Interviewer: What surface does this binder cover, and on which protein?

Designer: It covers a largely hydrophobic, mostly helical patch on the type IV pilus assembly protein PilZ from Archangiaceae, taking in residues near both ends of the target chain. Every structure and binding effect described here is predicted by computation rather than measured.

Interviewer: The target sequence is: MSINAWLQEFRALHKRARQKQLSDEEKQLYLMAREQFARALTAAQGMTLRPGEMARQTFRVAQAMQIELSLNTGIVRAMTLDISKGGFSVVLTKAPGEKELVGYTLRMPDGMDPVIGRARVMASKKQIGNYRLSFAFEGMSEYDQDRLEMILFDAALSRIPA

The starting design, an 84-residue minibinder, is: MKLKLEDFMIELVEIVRKIIKEVKKKNKDNAKKLLKELDKKFEEFAEKVEKDDEDDDEEIYKAFLDKIFIIKLGILYLLNSSDQ

This is the structural model for those sequences.
């Protein structure tokens, strides 16, 4: 099967999955194809690793999503730099504490309910006038994980012309 | 026969390495040309694997094809998402 044929088939399955129109058998095909695409995206990110960088186990999408963070020092609003099913990166003018657990409200597109939960600071890099921070989601439900993954695959697919 | 298939595998890996170099250099046009070459050689290898009825290593070759297909898909994503 060619790459273009595979992508056409995956787009169709993904669209039907979003509409909750897959049979149980079609859902298994979709989950297999989704895993293949996730592996491809992860491999793509591994191909451009700089010296000293470690390969990630999950793909990240450079997708700006609105997020509100409840830090110990107050509430801040930001846009994600990238996001995966395991976490996200942002730039803030105030650094949270080391390994601080923060509340978040992630705005979802198309009138979907927000994803609300907790995330832990995993890395902090000081820059001029701000901080680049990496957070890991903690305790996200399977329902919210699936909703987030749908958006991440939408974003990834939108970067490849149909 | 076995040596020919392994030669195909080596060739496919070398094309992948060349593509990664071109992507790192931001040479998108060259990377796209090499991806077309990779596609062509991938299909040639896939056809030879299917025609080989005698098969003590068929599972190895099919696993390799799957890995290269994943890499091809990842390269396509890279070439389209690095337009920014």
């Amino acid at each position: 099967m060619s790459i273009n044929a595979w992508l056409q088939e995956f787009r169709a399955l993904h669209k039907r999955a979003r509409q909750k129109q897959l049979s149980d058998e079609e859902k298994q095909l979709y989950l297999m194809a989704r895993e293949q695409f996730a592996r491809a995206l992860t491999a793509a990110q591994g191909m451009t690793l700089r010296p000293g960088e470690m390969a990630r186990q999950t793909f990240r999408v450079a997708q700006a999503m609105q997020i509100e963070l409840s830090l110990n020092t107050g509430i801040v609003r930001a846009m994600t730099l990238d996001i995966s099913k395991g976490g996200f990166s942002v730039v803030l003018t105030k650094a949270p504490g080391e390994k601080e657990l923060v509340g978040y409200t992630l705005r979802m597109p198309d009138g979907m309910d927000p994803v609300i939960g907790r995330a832990r600071v995993m890395a902090s890099k000081k820059q001029i006038g701000n901080y680049r921070l990496s957070f890991a989601f903690e305790g996200m439900s399977e329902y919210d994980q699936d909703r987030l993954e749908m958006i991440l695959f939408d974003a990834a697919l939108s970067r490849i012309p149909a | 026969m076995k040596l020919k298939l392994e030669d195909f595998m080596i060739e496919l890996v070398e094309i992948v390495r060349k593509i990664i170099k071109e992507v790192k250099k931001k040479n998108k046009d060259n990377a796209k040309k090499l991806l077309k070459e990779l596609d062509k050689k991938f299909e040639e290898f896939a056809e030879k694997v299917e025609k080989d009825d005698e098969d003590d290593d068929e599972e190895i070759y099919k696993a390799f094809l799957d890995k290269i297909f994943i890499i091809k898909l990842g390269i396509l994503y890279l070439l389209n998402s690095s337009d920014q």

How do they meet?

Designer: Mainly through the binder's third helix. Its Phe69, Lys72 and Leu73 gather around target Ile3, Trp6 and Leu7, while its Asp66 forms a salt bridge with target Arg39. Binder Ile71, Ile75 and Leu78, with Ile20 from the first helix, surround target Met47. Binder Leu76, Tyr77 and Asn80 reach the target's C-terminal end.

Interviewer: How does predicted binding shift, if at all, with Asp66Ser, Leu73Ala and Leu76Ile in the binder?

Designer: It shifts sharply downward. Ser66 gives up the salt bridge to target Arg39. Leu73 lies against target Trp6, Leu7, Phe37 and Ala40, whereas the small alanine meets Ile3 and Phe37. Position 76 turns from target Ile160 to Ile3 and Leu7. Losing both a charge pair and hydrophobic bulk probably costs binding.

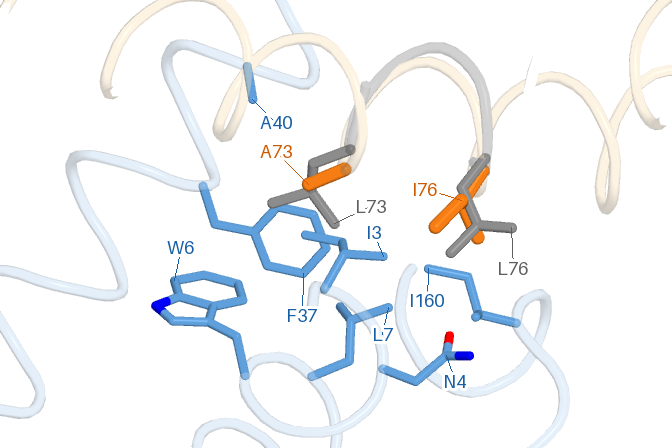
Leu73Ala and Leu76Ile near target Ile3, Trp6, Leu7 and Ile160, with old side chains gray, new ones orange and target residues blue. Here and below, any dashes link polar atoms that lie close in one sampled model; the text follows the consensus of the predictions, so the two can differ.

Interviewer: Does the Asp66Asn and Phe69Tyr mutant lose predicted affinity?

Designer: Yes, a great deal, and it has no reliable modelled placement. Asparagine removes the charge that pairs with target Arg39, and tyrosine adds a hydroxyl to a ring lying against target Ile3 and Trp6. Either could be responsible.

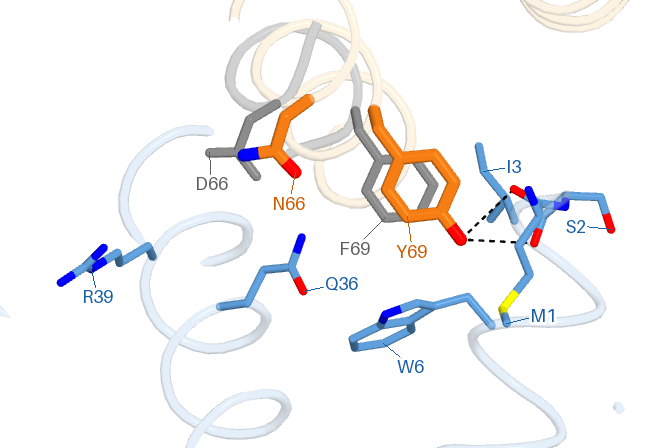
Phe69Tyr and Asp66Asn beside target Ile3, Trp6 and Arg39.

Interviewer: Would Lys72Phe with Leu73Tyr bind any differently from the starting design?

Designer: Yes, far more weakly in the prediction, with no dependable bound arrangement. The original side chains sit by target Ile3, Trp6 and Phe37. Two aromatic rings might crowd that area, but there are no trustworthy new contacts to confirm it.

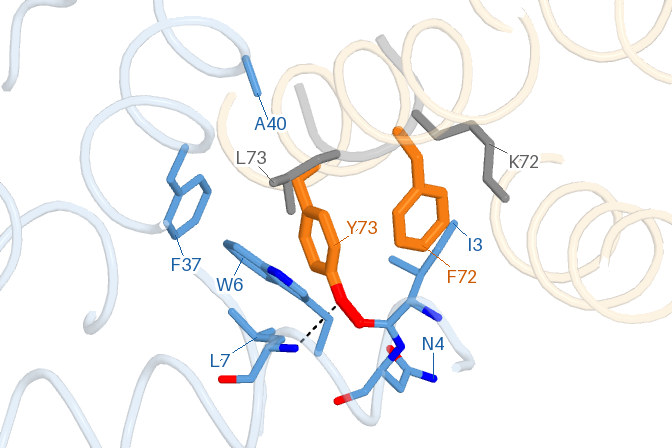
Leu73Tyr and Lys72Phe with target Ile3, Trp6, Leu7 and Phe37.

Interviewer: Which way, if any, does binding move with Phe69Tyr and Lys72Leu?

Designer: Predicted binding falls steeply, and the binder's position is again uncertain. Both original residues touch target Ile3. Tyrosine at 69 recurs here, so its hydroxyl may be awkward to accommodate, though it never appears without a second mutation.

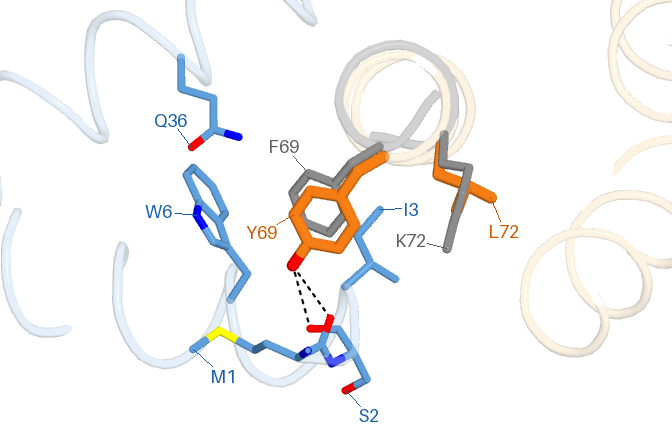
Phe69Tyr and Lys72Leu near target Ile3 and Trp6.

Interviewer: Is affinity lost with Ile71Leu, Leu73Met and Ser81Pro?

Designer: Yes, the computed loss is large. Leu71 still meets target Met47, and Met73 keeps target Trp6, Phe37 and Ala40 but lets go of Leu7. Position 81 only grazes target Arg159 either way. These modest differences explain little, although proline could disturb the end of the third helix.

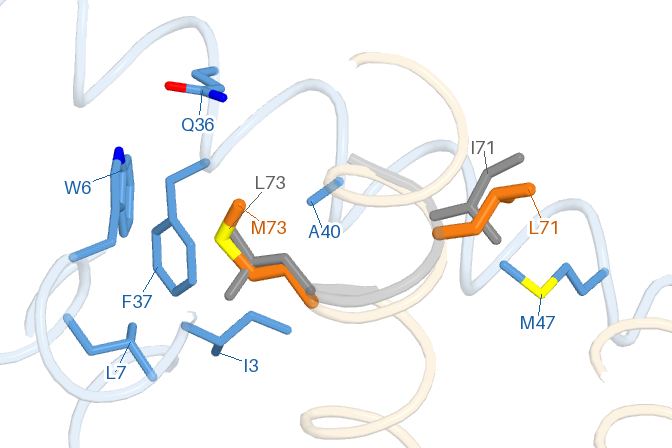
Leu73Met and Ile71Leu with target Trp6, Leu7, Phe37 and Met47.

Interviewer: Would Phe69Leu and Lys72Arg make any difference?

Designer: Yes, much weaker binding is expected. Leu69 retains target Ile3 and Trp6, and Arg72 adds a hydrogen bond to target Asn4. However, the binder moves, and its Ile70, Leu73 and Ile75 lose target Arg39, Ala40 and Met47, respectively. The new contacts apparently do not compensate, and the starting design remains the best design so far.

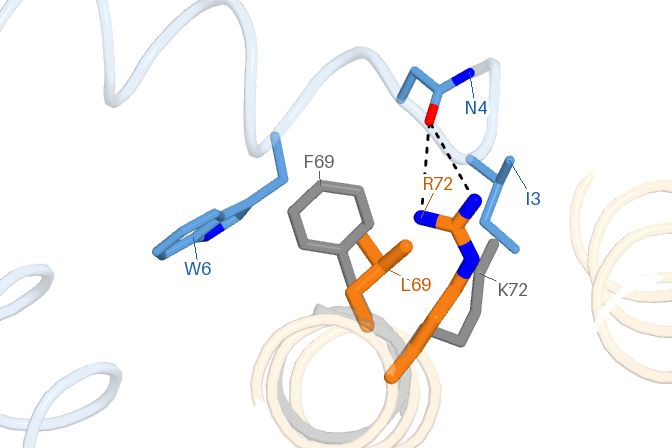
Phe69Leu and Lys72Arg near target Ile3, Asn4 and Trp6, with the old binder laid onto the new pose.

Interviewer: How does binding respond to Ile20Leu with Lys72Ser?

Designer: It shifts upward in the prediction, making this the best design so far, and both mutations carry forward. Leu20 still touches target Met47, and Ser72 still touches target Ile3. The gains lie in the binder's second helix: Leu35 reaches target Ile3, and Asp39 meets target Ser2 and hydrogen bonds to the backbone of Ile3. Binder Leu73 and Leu78 lose target Leu7 and Ala44, respectively. A shorter residue at 72 may let the second helix approach, but neither mutation can take sole credit.

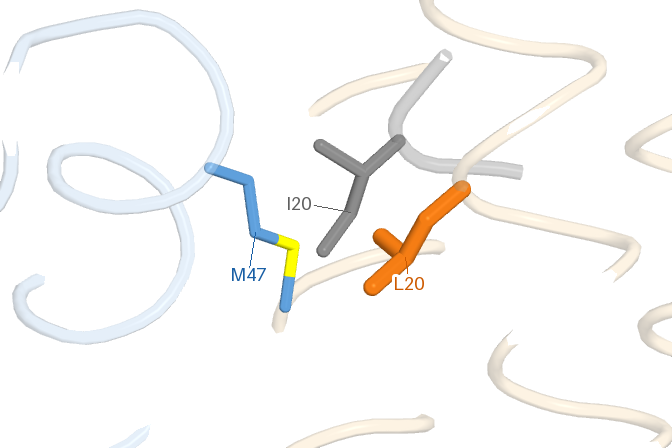
Ile20Leu beside target Met47.

Interviewer: Does adding Asp39Asn, Glu43Ile and Ile75Val cost that design affinity?

Designer: Yes, predicted affinity drops. Binder Asp39 and Glu43, both in the second helix, hydrogen bond to the backbone of target Ile3 and Ser2, respectively. Their replacements only brush that segment, while Val75 keeps target Met47. Carboxylates suit exposed backbone NH groups, so the lost bonds are a plausible cause.

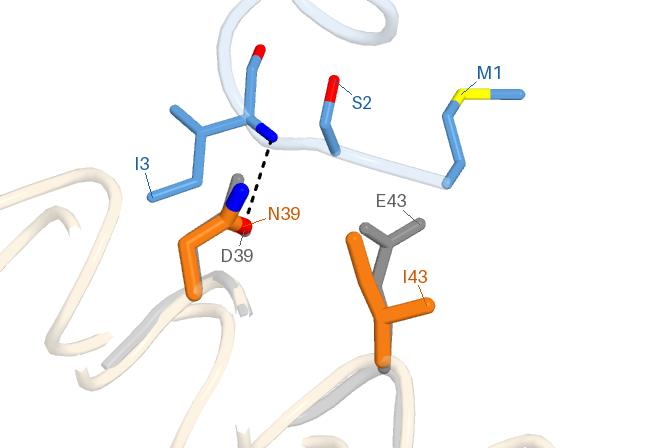
Asp39Asn and Glu43Ile with target Met1, Ser2 and Ile3.

Interviewer: Would Phe69Arg, Tyr77Ile and Asn80Lys bind differently from the best design so far?

Designer: Yes, more strongly by prediction, so all three carry forward. Arg69 gives up target Trp6 but keeps Ile3 and hydrogen bonds to the backbone of Met1. Ile77 keeps target Leu41 and Ile160, trading Ala156 and Arg159 for Phe37, Ala40 and Ala44. Lys80 keeps target Ile160 and exchanges Pro161 for Leu7. Branched, nonpolar isoleucine seems to suit that hydrophobic helix face, and arginine offers both a greasy stem and a polar tip, though their contributions cannot be separated.

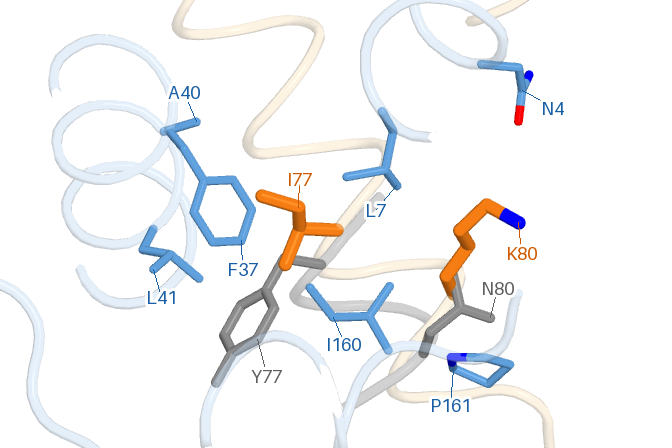
Tyr77Ile and Asn80Lys among target Leu7, Phe37, Leu41 and Ile160.

Interviewer: What shift, if any, comes with Glu43Leu, Leu73Asn and Gly74Trp?

Designer: A large downward one is predicted, with no credible docked arrangement. Leucine cannot make the hydrogen bond that Glu43 now forms with the backbone of target Met1. Asparagine puts a polar group where Leu73 meets target Ile3 and Trp6, and tryptophan may not fit where Gly74 faces target Ala40 and Ala44.

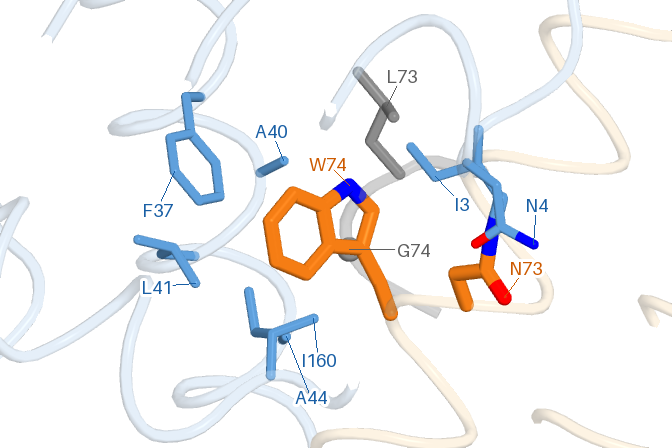
Gly74Trp and Leu73Asn near target Ile3, Phe37, Ala40 and Ala44.

Interviewer: Does the Glu43Gln and Ile70Val mutant lose affinity?

Designer: No, predicted affinity is about the same, and neither mutation is kept. Gln43 loses the hydrogen bond to target Met1. Val70 stays against target Arg39 but releases Gln36, which binder Leu73 picks up. Both lost contacts appear dispensable here.

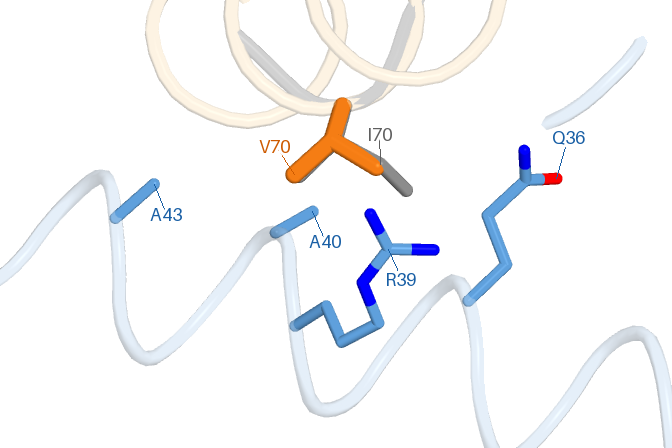
Ile70Val beside target Gln36 and Arg39.

Interviewer: Would Phe8Met with Gly74Ala alter binding?

Designer: No, essentially no change is computed, so neither is adopted. Position 8, in the first helix, makes no lasting target contact either way. Ala74 settles against target Ala40, Ala43, Ala44 and Met47, a surface glycine hardly reaches, while binder Leu78 loses target Thr48. A methyl group seems to fit without a net benefit.

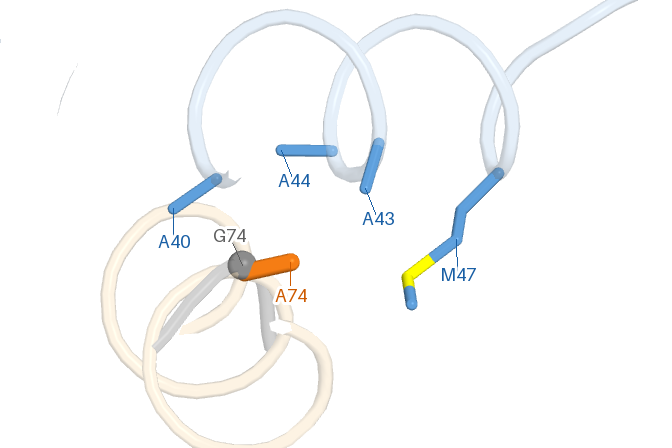
Gly74Ala with target Ala40, Ala43, Ala44 and Met47.

Interviewer: And how does binding shift when Gly74Ala is paired with Glu43Gln?

Designer: It doesn't shift appreciably in the prediction, and the best design so far stands. Ala74 makes the same contacts, and this time Gln43 preserves the hydrogen bond to target Met1. Extra contact need not mean a better design.

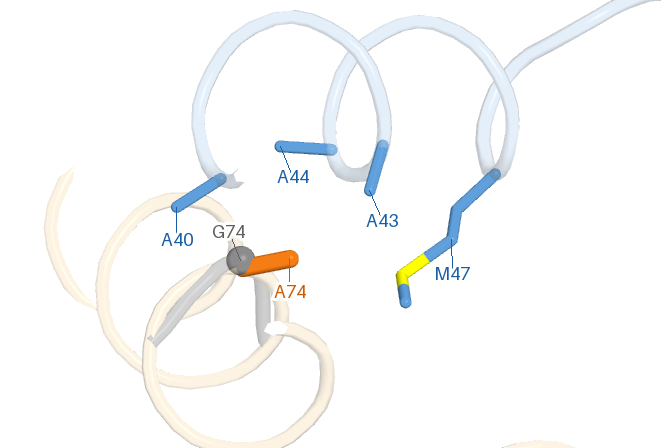
Gly74Ala facing target Ala40, Ala43, Ala44 and Met47.

Interviewer: Do Glu43Lys and Leu73Phe reduce affinity?

Designer: Yes, the predicted reduction is large. Phe73 keeps target Ile3 and Trp6 and adds Phe37 and Ala40, but Lys43 has no stable contact, and binder Arg69 loses target Met1 and Ile3. Either the reversed charge or the larger ring could unsettle the hold on the target's N-terminus.

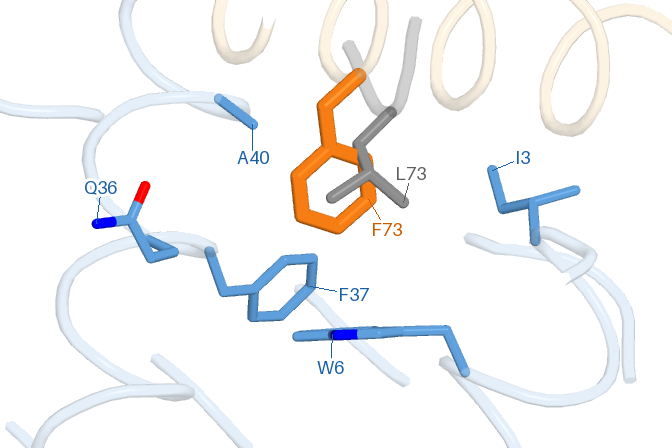
Leu73Phe among target Ile3, Trp6, Phe37 and Ala40.

Interviewer: Would Lys26Gly with Glu43Gln bind any differently?

Designer: No, modelled binding is essentially unchanged, and neither is retained. Position 26 lies in a binder loop with no persistent target contact. Gln43 loses its hydrogen bond and merely skims target Met1 and Ser2, again suggesting that this bond is optional.

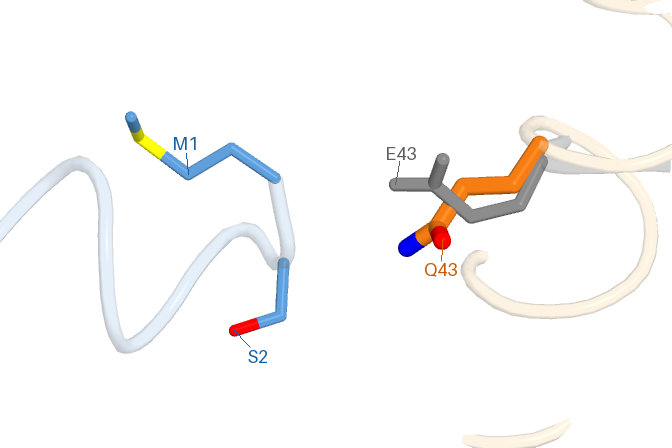
Glu43Gln near target Met1 and Ser2.

Interviewer: Where does binding go with Glu37Lys and Ile70Val?

Designer: It is predicted to stay about level, so the design stays as it is. Binder position 37, in the second helix, does not engage the target with either charge. Val70 again keeps target Arg39 while binder Leu73 takes over target Gln36.

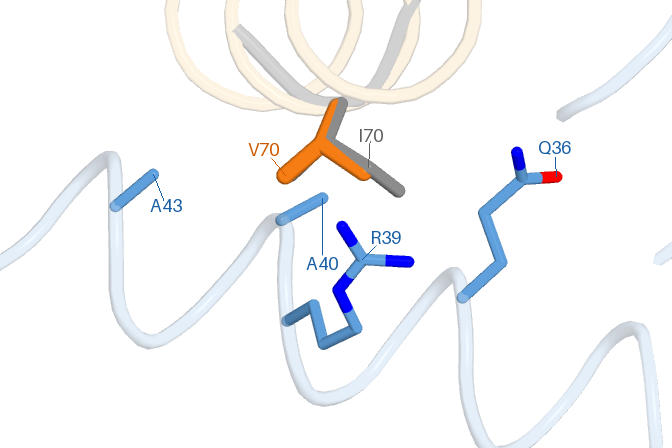
Ile70Val with target Gln36, Arg39 and Ala40.

Interviewer: Does the Ile70Leu, Ile77Val and Lys80Glu mutant lose affinity?

Designer: Yes, a large loss is expected. Leu70 swaps target Arg39 for Trp6, and the shorter Val77 no longer reaches target Ala40 and Ala44. Glu80 leaves target Leu7 and Ile160 for Arg159 and Pro161. The whole binder also repositions, so thinner hydrophobic packing may be only part of the cause.

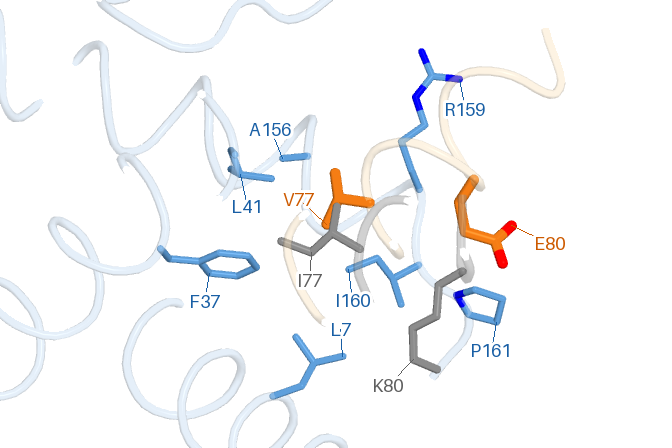
Ile77Val and Lys80Glu near target Leu7, Phe37, Arg159 and Ile160.

Interviewer: Would Gly74Phe, Leu78Phe and Lys80Ile change binding?

Designer: Yes, it is predicted to be far weaker. Phe74 contacts the same target residues that alanine does, Phe78 keeps target Met47 and Thr48, and Ile80 trades target Leu7 and Ile160 for Pro161. Elsewhere, binder Asp66 loses its salt bridge, and binder Leu20 and Leu35 lose target Met47 and Ile3, respectively. The rings may wedge the surfaces apart.

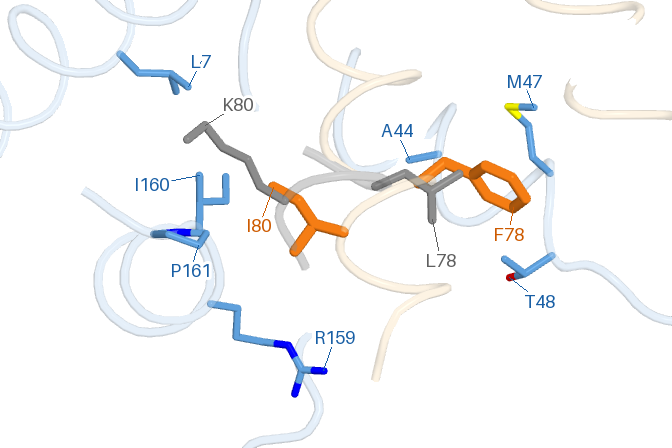
Lys80Ile and Leu78Phe with target Met47, Thr48, Ile160 and Pro161.

Interviewer: Which design comes out best overall?

Designer: The one carrying Ile20Leu, Phe69Arg, Lys72Ser, Tyr77Ile and Asn80Lys. It is predicted to bind better than the start, with a confidently modelled interface.

Its sequence is: MKLKLEDFMIELVEIVRKILKEVKKKNKDNAKKLLKELDKKFEEFAEKVEKDDEDDDEEIYKAFLDKIRIISLGILILLKSSDQ

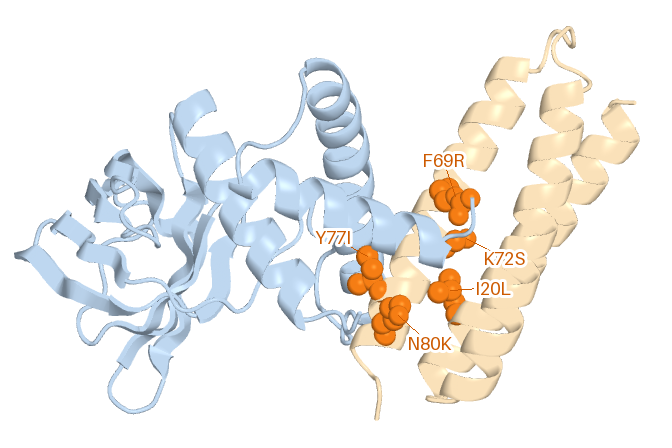
The final complex, with the target pale blue, the binder pale orange and side chains that differ from the start as orange spheres.

Interviewer: So what does this target want from a binder?

Designer: The predictions favor aliphatic side chains across its hydrophobic face: binder Leu73 against target Ile3 and Trp6, Ile77 against target Phe37, Leu41 and Ala44, and Leu20, Ile75 and Leu78 around target Met47. They also favor polar anchors, with binder Asp66 paired to target Arg39, and Asp39 and Arg69 bonding to the target's N-terminal backbone. A small Ser72 beside target Ile3 and a long Lys80 reaching target Leu7 and Ile160 complete the arrangement. Glutamine at binder position 43, valine at 70 and alanine at 74 appear tolerated.

The predictions disfavor replacing binder Leu73, putting large rings at 74, removing the charge at 39 or 66, and placing a hydrophobic residue or lysine at 43. Because every mutant combines changes, each of these preferences is an inference.